User: The target is a Cupin type-2 domain-containing protein from Corynebacterium.

Target sequence: MGRNSRPPGGGRCTPRPPCLGLRWEVTNPDQRSEETEDMNTDIPGLSVVELPDTVATPDPGRTLPATRRILKAEGVDLISFTFSPGQVLGEHHTAHPVTIQCLDGEIDLVLADTTVRLRQGTLLHLEAGITHHVQATPEATEPATILVSLLTGHREVK

Starting minibinder: MSRLERRVIRRLRREMRQFREGLGGDFEVIARIRRVRDAPPDELYFTVYLYLDGDLIFVFPVRERQ

In silico complex, binder last:
Amino acid sequence: MGRNSRPPGGGRCTPRPPCLGLRWEVTNPDQRSEETEDMNTDIPGLSVVELPDTVATPDPGRTLPATRRILKAEGVDLISFTFSPGQVLGEHHTAHPVTIQCLDGEIDLVLADTTVRLRQGTLLHLEAGITHHVQATPEATEPATILVSLLTGHREVK
Amino acid sequence: MSRLERRVIRRLRREMRQFREGLGGDFEVIARIRRVRDAPPDELYFTVYLYLDGDLIFVFPVRERQ
Repeated sequence: MGRNSRPPGGGRCTPRPPCLGLRWEVTNPDQRSEETEDMNTDIPGLSVVELPDTVATPDPGRTLPATRRILKAEGVDLISFTFSPGQVLGEHHTAHPVTIQCLDGEIDLVLADTTVRLRQGTLLHLEAGITHHVQATPEATEPATILVSLLTGHREVK
Repeated sequence: MSRLERRVIRRLRREMRQFREGLGGDFEVIARIRRVRDAPPDELYFTVYLYLDGDLIFVFPVRERQ
């Protein structure tokens, strides 16, 4: 039932220089470049996320935006929201300060009597405890996505 | 349990399910009824606290009416 988007997966033999499509390894005349160790994905304290592959897939037909946790790390919790037309994350406040970044499309953040429109590339910071809601724009015809960084290393506001 | 409270619980369960599907983890919801002096009898005020892996993330003030 609860289906999360999965990146297309699959083990494949890596393509190699002009080599028969064989199941065994073929060495090139210059073999030394292949001896380098792959050193990037398991570095302690480092997390790397490819956002286009991980953000929430649109889920139209419900009132809430599609939601997906992207990363839980020390001092931050990253959550994506993808708003199909008509969807609203109703009035609330966050328990920690947040940044909100619009990754795609446009989103309205509404606080008090002010509307702040976020366009792709807009980033804002909001202190904990500030009441607001977030919604697809009234004219939306396509989904829009925001990334929320909840700064959990800071004082929480209940 | 009153009819209003049952409707609130049903709505919360539906919304919680939607959040849980995307957030995963140890997801908890606490609803606390707020005392509002002289509140109309057909209204219920409460606050919803969303916890993810023991960490409070969102707080929703809610007013529900008949």

All structures and binding effects here come from computation, not experiment.

The first candidate carries Q18K. Binder Q18, in the helix, lies against target R62 and L64. What happens?

Reply: It ranks worse than the starting design, which remains the template until a candidate beats it. K18 finds no steady partner, and the binder shifts, losing helix contacts with target R69 and I79. Repulsion from target R62 may contribute.

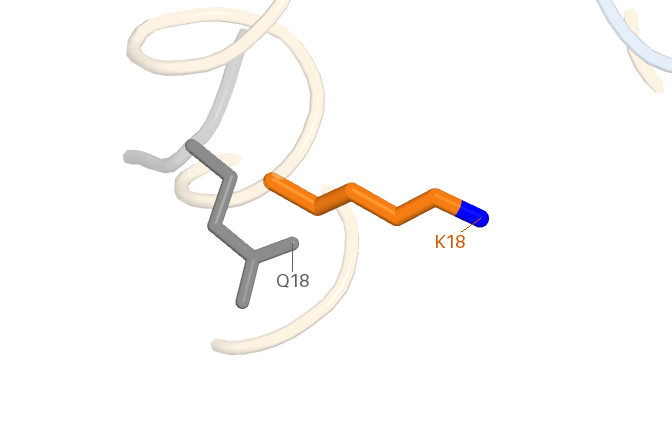
Q18K is shown with the old side chain gray and the new one orange; target residues, blue elsewhere, are too distant to draw. Dashes in these pictures mark polar contacts in a single prediction; the text goes by what most predictions agree on, which may be fewer bonds.

User: What about L56E? This third-strand leucine touches target A95, E156 and K158, and its backbone hydrogen-bonds to H96.

Reply: The candidate scores below the template. The pose changes, and E56 keeps only target A95. An acid may be unwelcome near target E156.

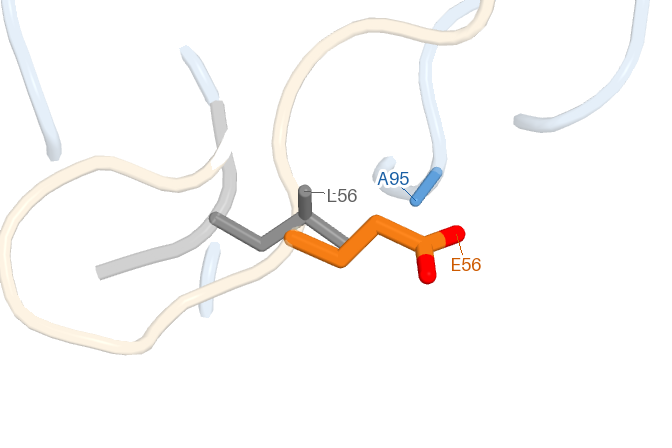
L56E is shown beside target A95.

User: Binder L52, in the second strand, rests against target R69. How does L52I fare?

Reply: It ranks about the same, so leucine stays. I52 only grazes target R69 and K72, but the shifted binder gains contacts with target R62 and E91, which may compensate.

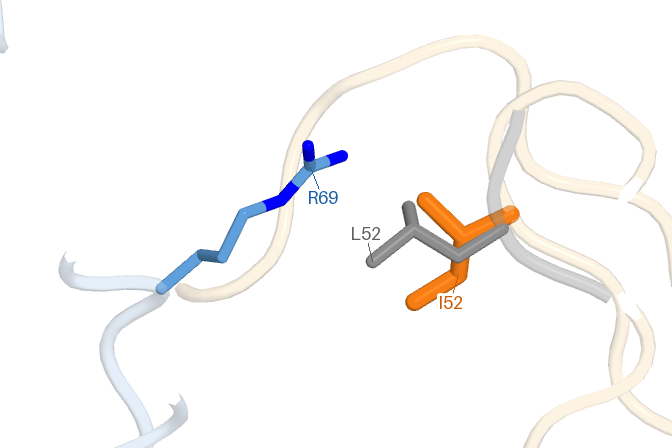
L52I appears with target R69.

User: On that strand, Y49 touches target K158. And Y49E?

Reply: The result is roughly a tie. E49 hardly reaches that lysine. As the binder moves, its helix loses contacts while its F27 meets target R69, so the tyrosine seems dispensable.

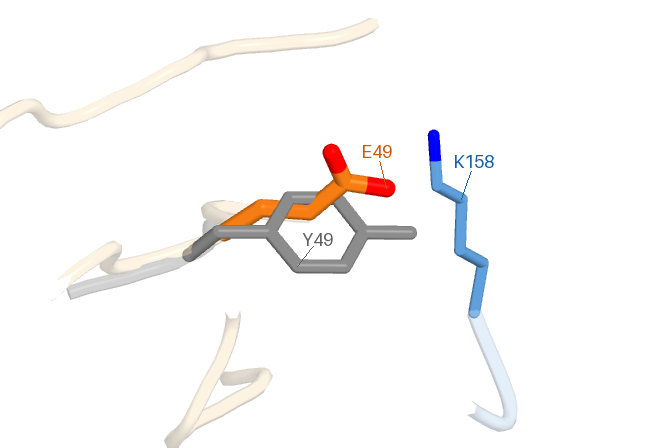
Y49E is drawn with target K158.

User: Binder loop residue D53 forms a salt bridge with target R69 and touches K72. What does D53Q do?

Reply: It ranks far better and becomes the template. Q53 keeps target K72 but gives up the salt bridge. In the new pose, binder G24 hydrogen-bonds through its backbone to target R69, and binder F27 lies against target R69 and K72. Removing the charge may free the arginine for these partners.

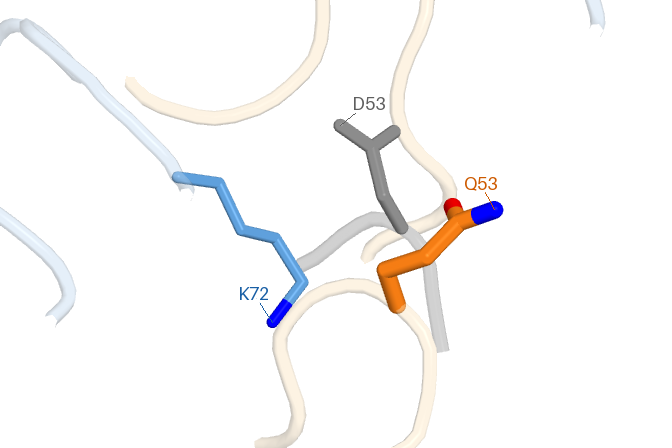
D53Q is shown with target K72.

User: In the helix, F19 contacts target L64, T67 and L89. How does F19L compare?

Reply: This candidate scores above the template and replaces it. L19 retains target L64 and T67. Elsewhere, some helix packing is lost, and binder D55 trades a salt bridge with target K72 for a hydrogen bond to H96. A smaller hydrophobic side chain may fit more easily, though the contacts do not settle why.

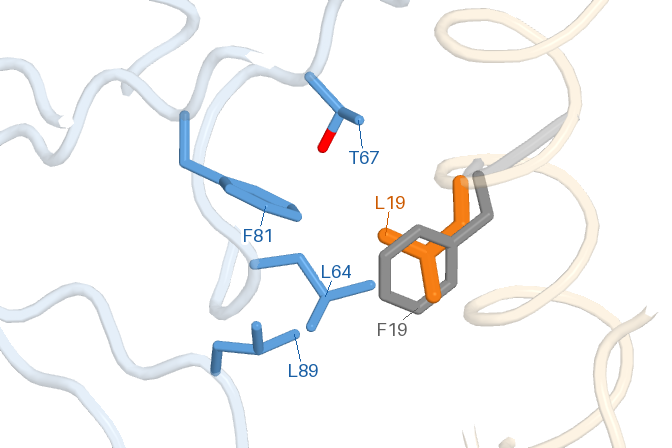
F19L appears among target L64, T67, F81 and L89.

User: Third-strand I57 pairs backbones with target A95 and touches L150. What follows from I57E?

Reply: It ranks worse. E57 keeps both contacts in a shifted pose but sits against target D77, where like charges probably repel.

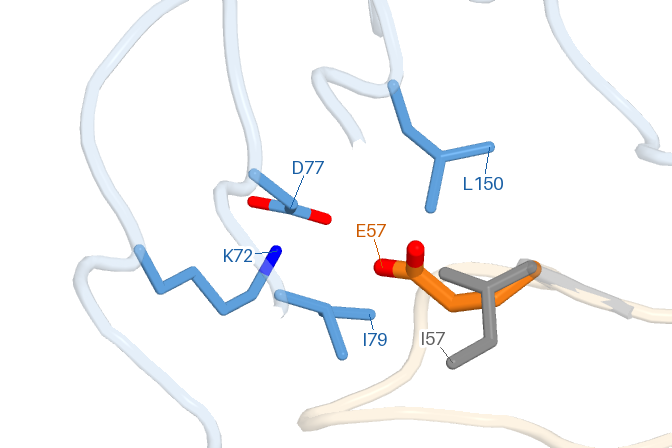
I57E is drawn with target K72, D77, I79 and L150.

User: Binder Q18 now touches only target R62. What about Q18E?

Reply: The ranking hardly moves, and glutamine stays. E18 still touches target R62 and adds hydrogen bonds to it and to the L64 backbone. The position seems to tolerate an acid better than lysine, though the extra bonds bring no clear gain.

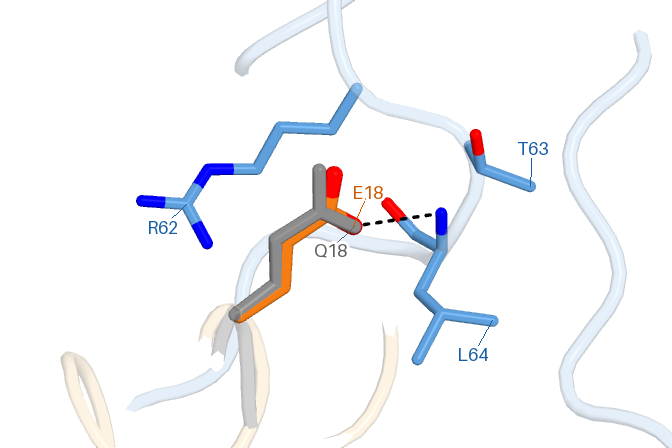
Q18E is shown with target R62, T63 and L64.

User: Binder Q53 leans on target K72. What if Q53D restores the aspartate?

Reply: That scores below the template. The salt bridge to target R69 returns, while binder L23, G24 and F27 lose their contacts with that arginine. The bridge apparently costs more than it provides.

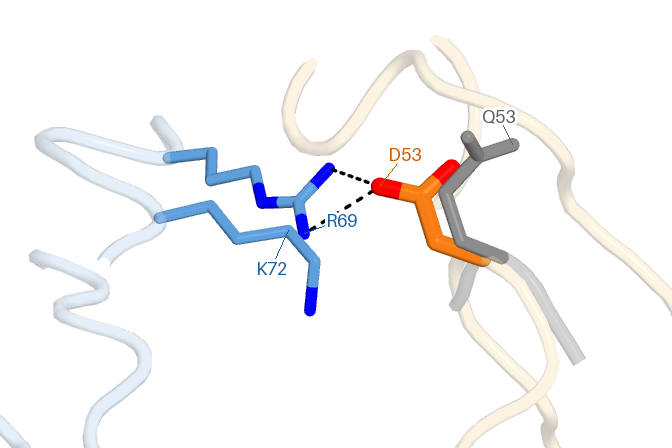
Q53D appears beside target R69 and K72.

User: Loop residue F27 lies against target R69 and K72. How does F27Y do?

Reply: It ranks far worse. Y27 has no lasting contact with the target. Perhaps the added hydroxyl cannot be accommodated where the plain ring sits.

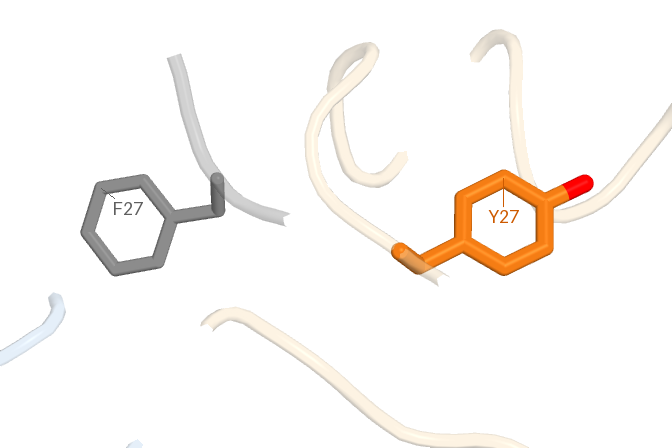
F27Y is shown with no target residue near enough to draw.

User: Third-strand F60 packs against target L89 and H92. And F60S?

Reply: The candidate scores far below the template. Serine only brushes target E91 and H92, and the pose shifts, taking binder G24 and F27 off target R69. The large ring probably helps hold the whole binder in place.

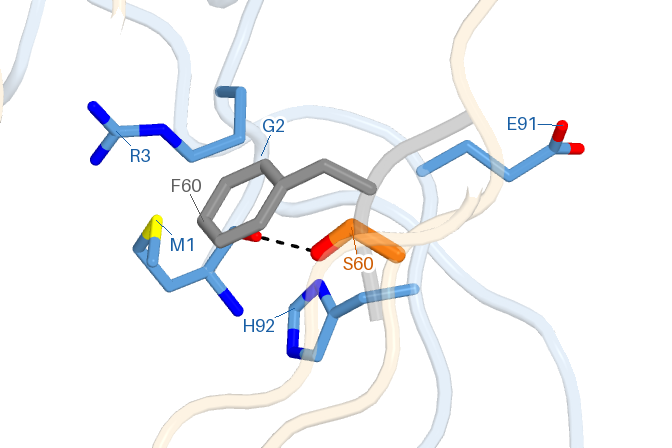
F60S is drawn with target residues including E91 and H92.

User: Back at binder Q53, which touches target K72, what does Q53E give?

Reply: A worse ranking. E53 keeps that contact, while the pose shifts and binder D55 forms a salt bridge with the same lysine. Both acids trail glutamine, which suggests that charge matters here beyond side-chain length.

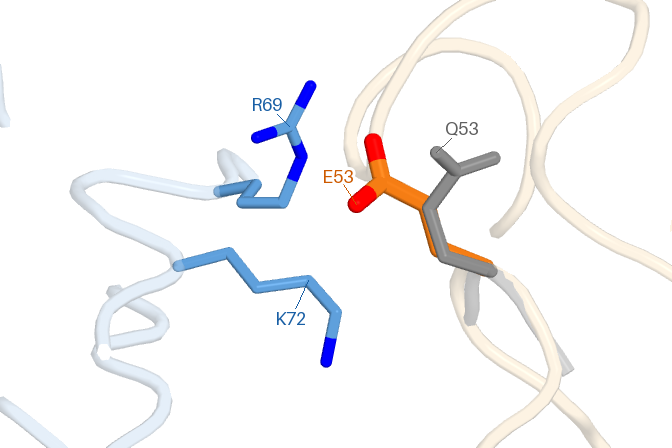
Q53E is shown with target R69 and K72.

User: Third-strand P61 only skims target E91 and H92. How about P61H?

Reply: It ranks better, and the substitution joins D53Q and F19L in the template. With the pose adjusted, H61 packs against both target residues, pairs backbones with E91 and hydrogen-bonds to target H93. Proline lacks a backbone NH, so replacing it plausibly extends the strand pairing, and the imidazole may help too.

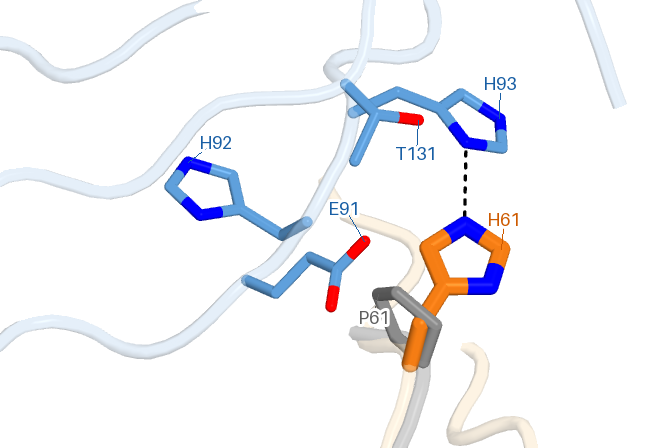
P61H appears with target E91, H92, H93 and T131.

User: On the same strand, F58 contacts target I79, F81, H92 and T94. What happens with F58K?

Reply: It scores far below the template. No reliable pose is predicted, so new contacts cannot be assigned. Putting a charge into this largely hydrophobic patch is probably costly.

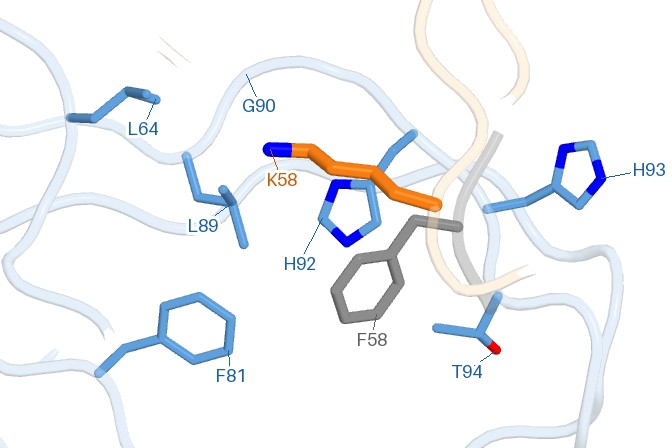
F58K is overlaid on the earlier pose, near target residues including F81, H92 and T94.

User: Helix residue G22 makes a backbone hydrogen bond with target R69. Where does G22Y land?

Reply: It ranks worse. Y22 hydrogen-bonds to target D59 and touches A66 and T67, but the original bond disappears. Despite gains elsewhere, binder L19, L23 and G24 each lose a contact. The bulk likely displaces the helix.

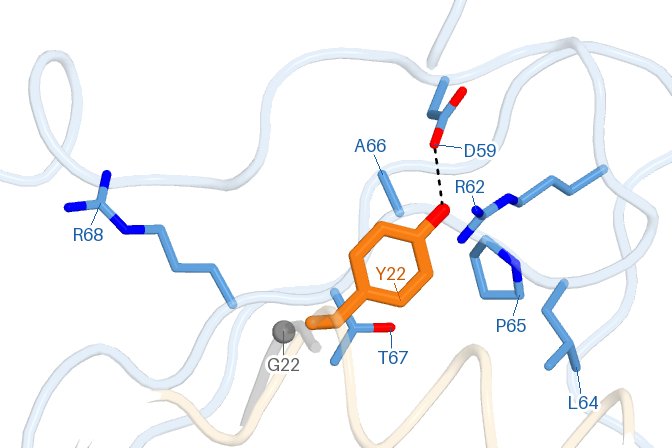
G22Y is shown with target residues including D59, A66 and T67.

User: Loop residue E28 has no steady target partner. Does E28P matter?

Reply: It scores about level with the template and is not kept. P28 has no steady partner either, and the loop seems to tolerate its rigidity.

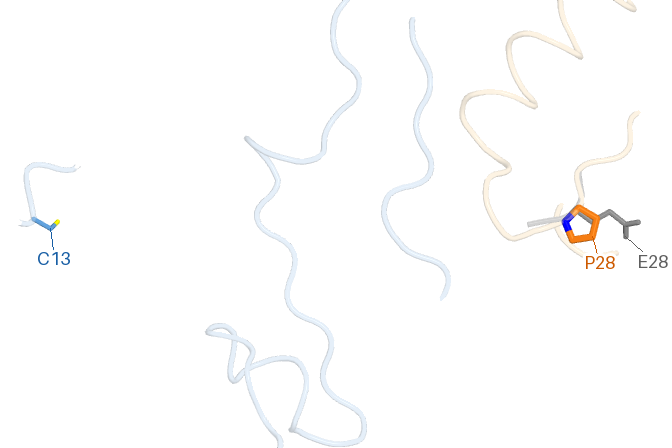
E28P is drawn with target C13.

User: Helix residue L23 touches target T67 and I79, and its backbone bonds to R69. What about L23D?

Reply: This one scores below the template. D23 forms a salt bridge with target R69. Binder F27 gains contacts in the shifted pose, but G22 and G24 lose their bonds to the arginine. As at position 53, an aspartate seems to disrupt a more useful arrangement.

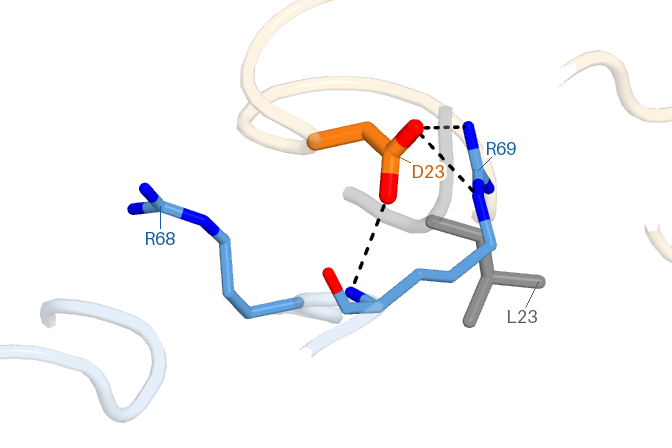
L23D appears beside target R68 and R69.

User: Binder L52 now rests against target R69 and K72. How does L52H compare?

Reply: It ranks far worse. H52 hydrogen-bonds to target R69 and touches K72, but binder G24 loses the arginine, while binder F27 and Q53 lose the lysine. Given the earlier tie with isoleucine, this spot appears to suit an aliphatic side chain.

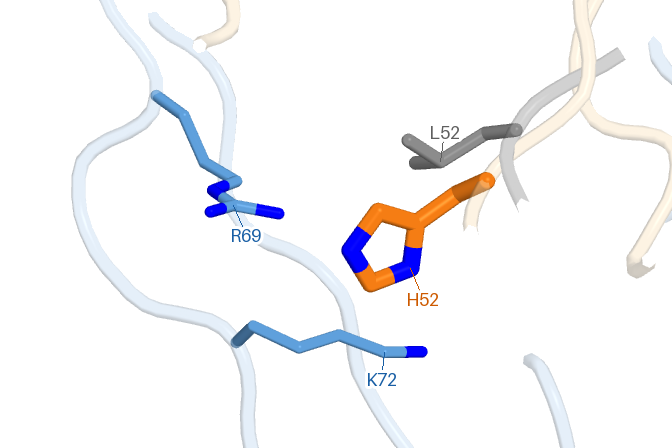
L52H is shown with target R69 and K72.

User: Which design ranks best overall, and what does this target want?

Reply: The design carrying F19L, D53Q and P61H, which ranks far better than the start and has a confidently predicted interface.

Its sequence: MSRLERRVIRRLRREMRQLREGLGGDFEVIARIRRVRDAPPDELYFTVYLYLQGDLIFVFHVRERQ

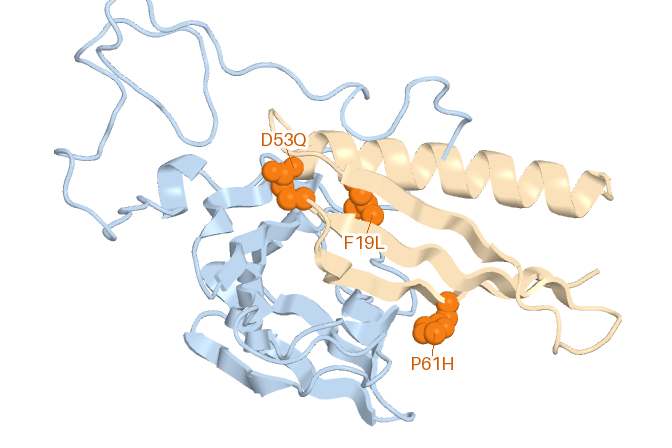
The whole complex shows the target in pale blue, the binder in pale orange and the substituted side chains as orange spheres.

The predictions favor a binder strand whose positions 57, 59 and 61 pair backbones with target A95, H93 and E91. Along it, they prefer hydrophobic L56 and I57, aromatic F58 and F60, and histidine over proline at 61.

In the binder's helix, they favor leucines at 19 and 23 against the target's L64, T67 and I79 patch, with glycine at 22. Target R69 and K72 are best met by the helix backbone together with binder F27, an aliphatic residue at 52 and neutral Q53.

For predicted binding, avoid acids at binder positions 23, 53, 56 and 57, lysine at 18 or 58, tyrosine at 22 or 27, histidine at 52 and serine at 60. At target R69, the predictions prefer backbone hydrogen bonds and nonpolar packing to a salt bridge.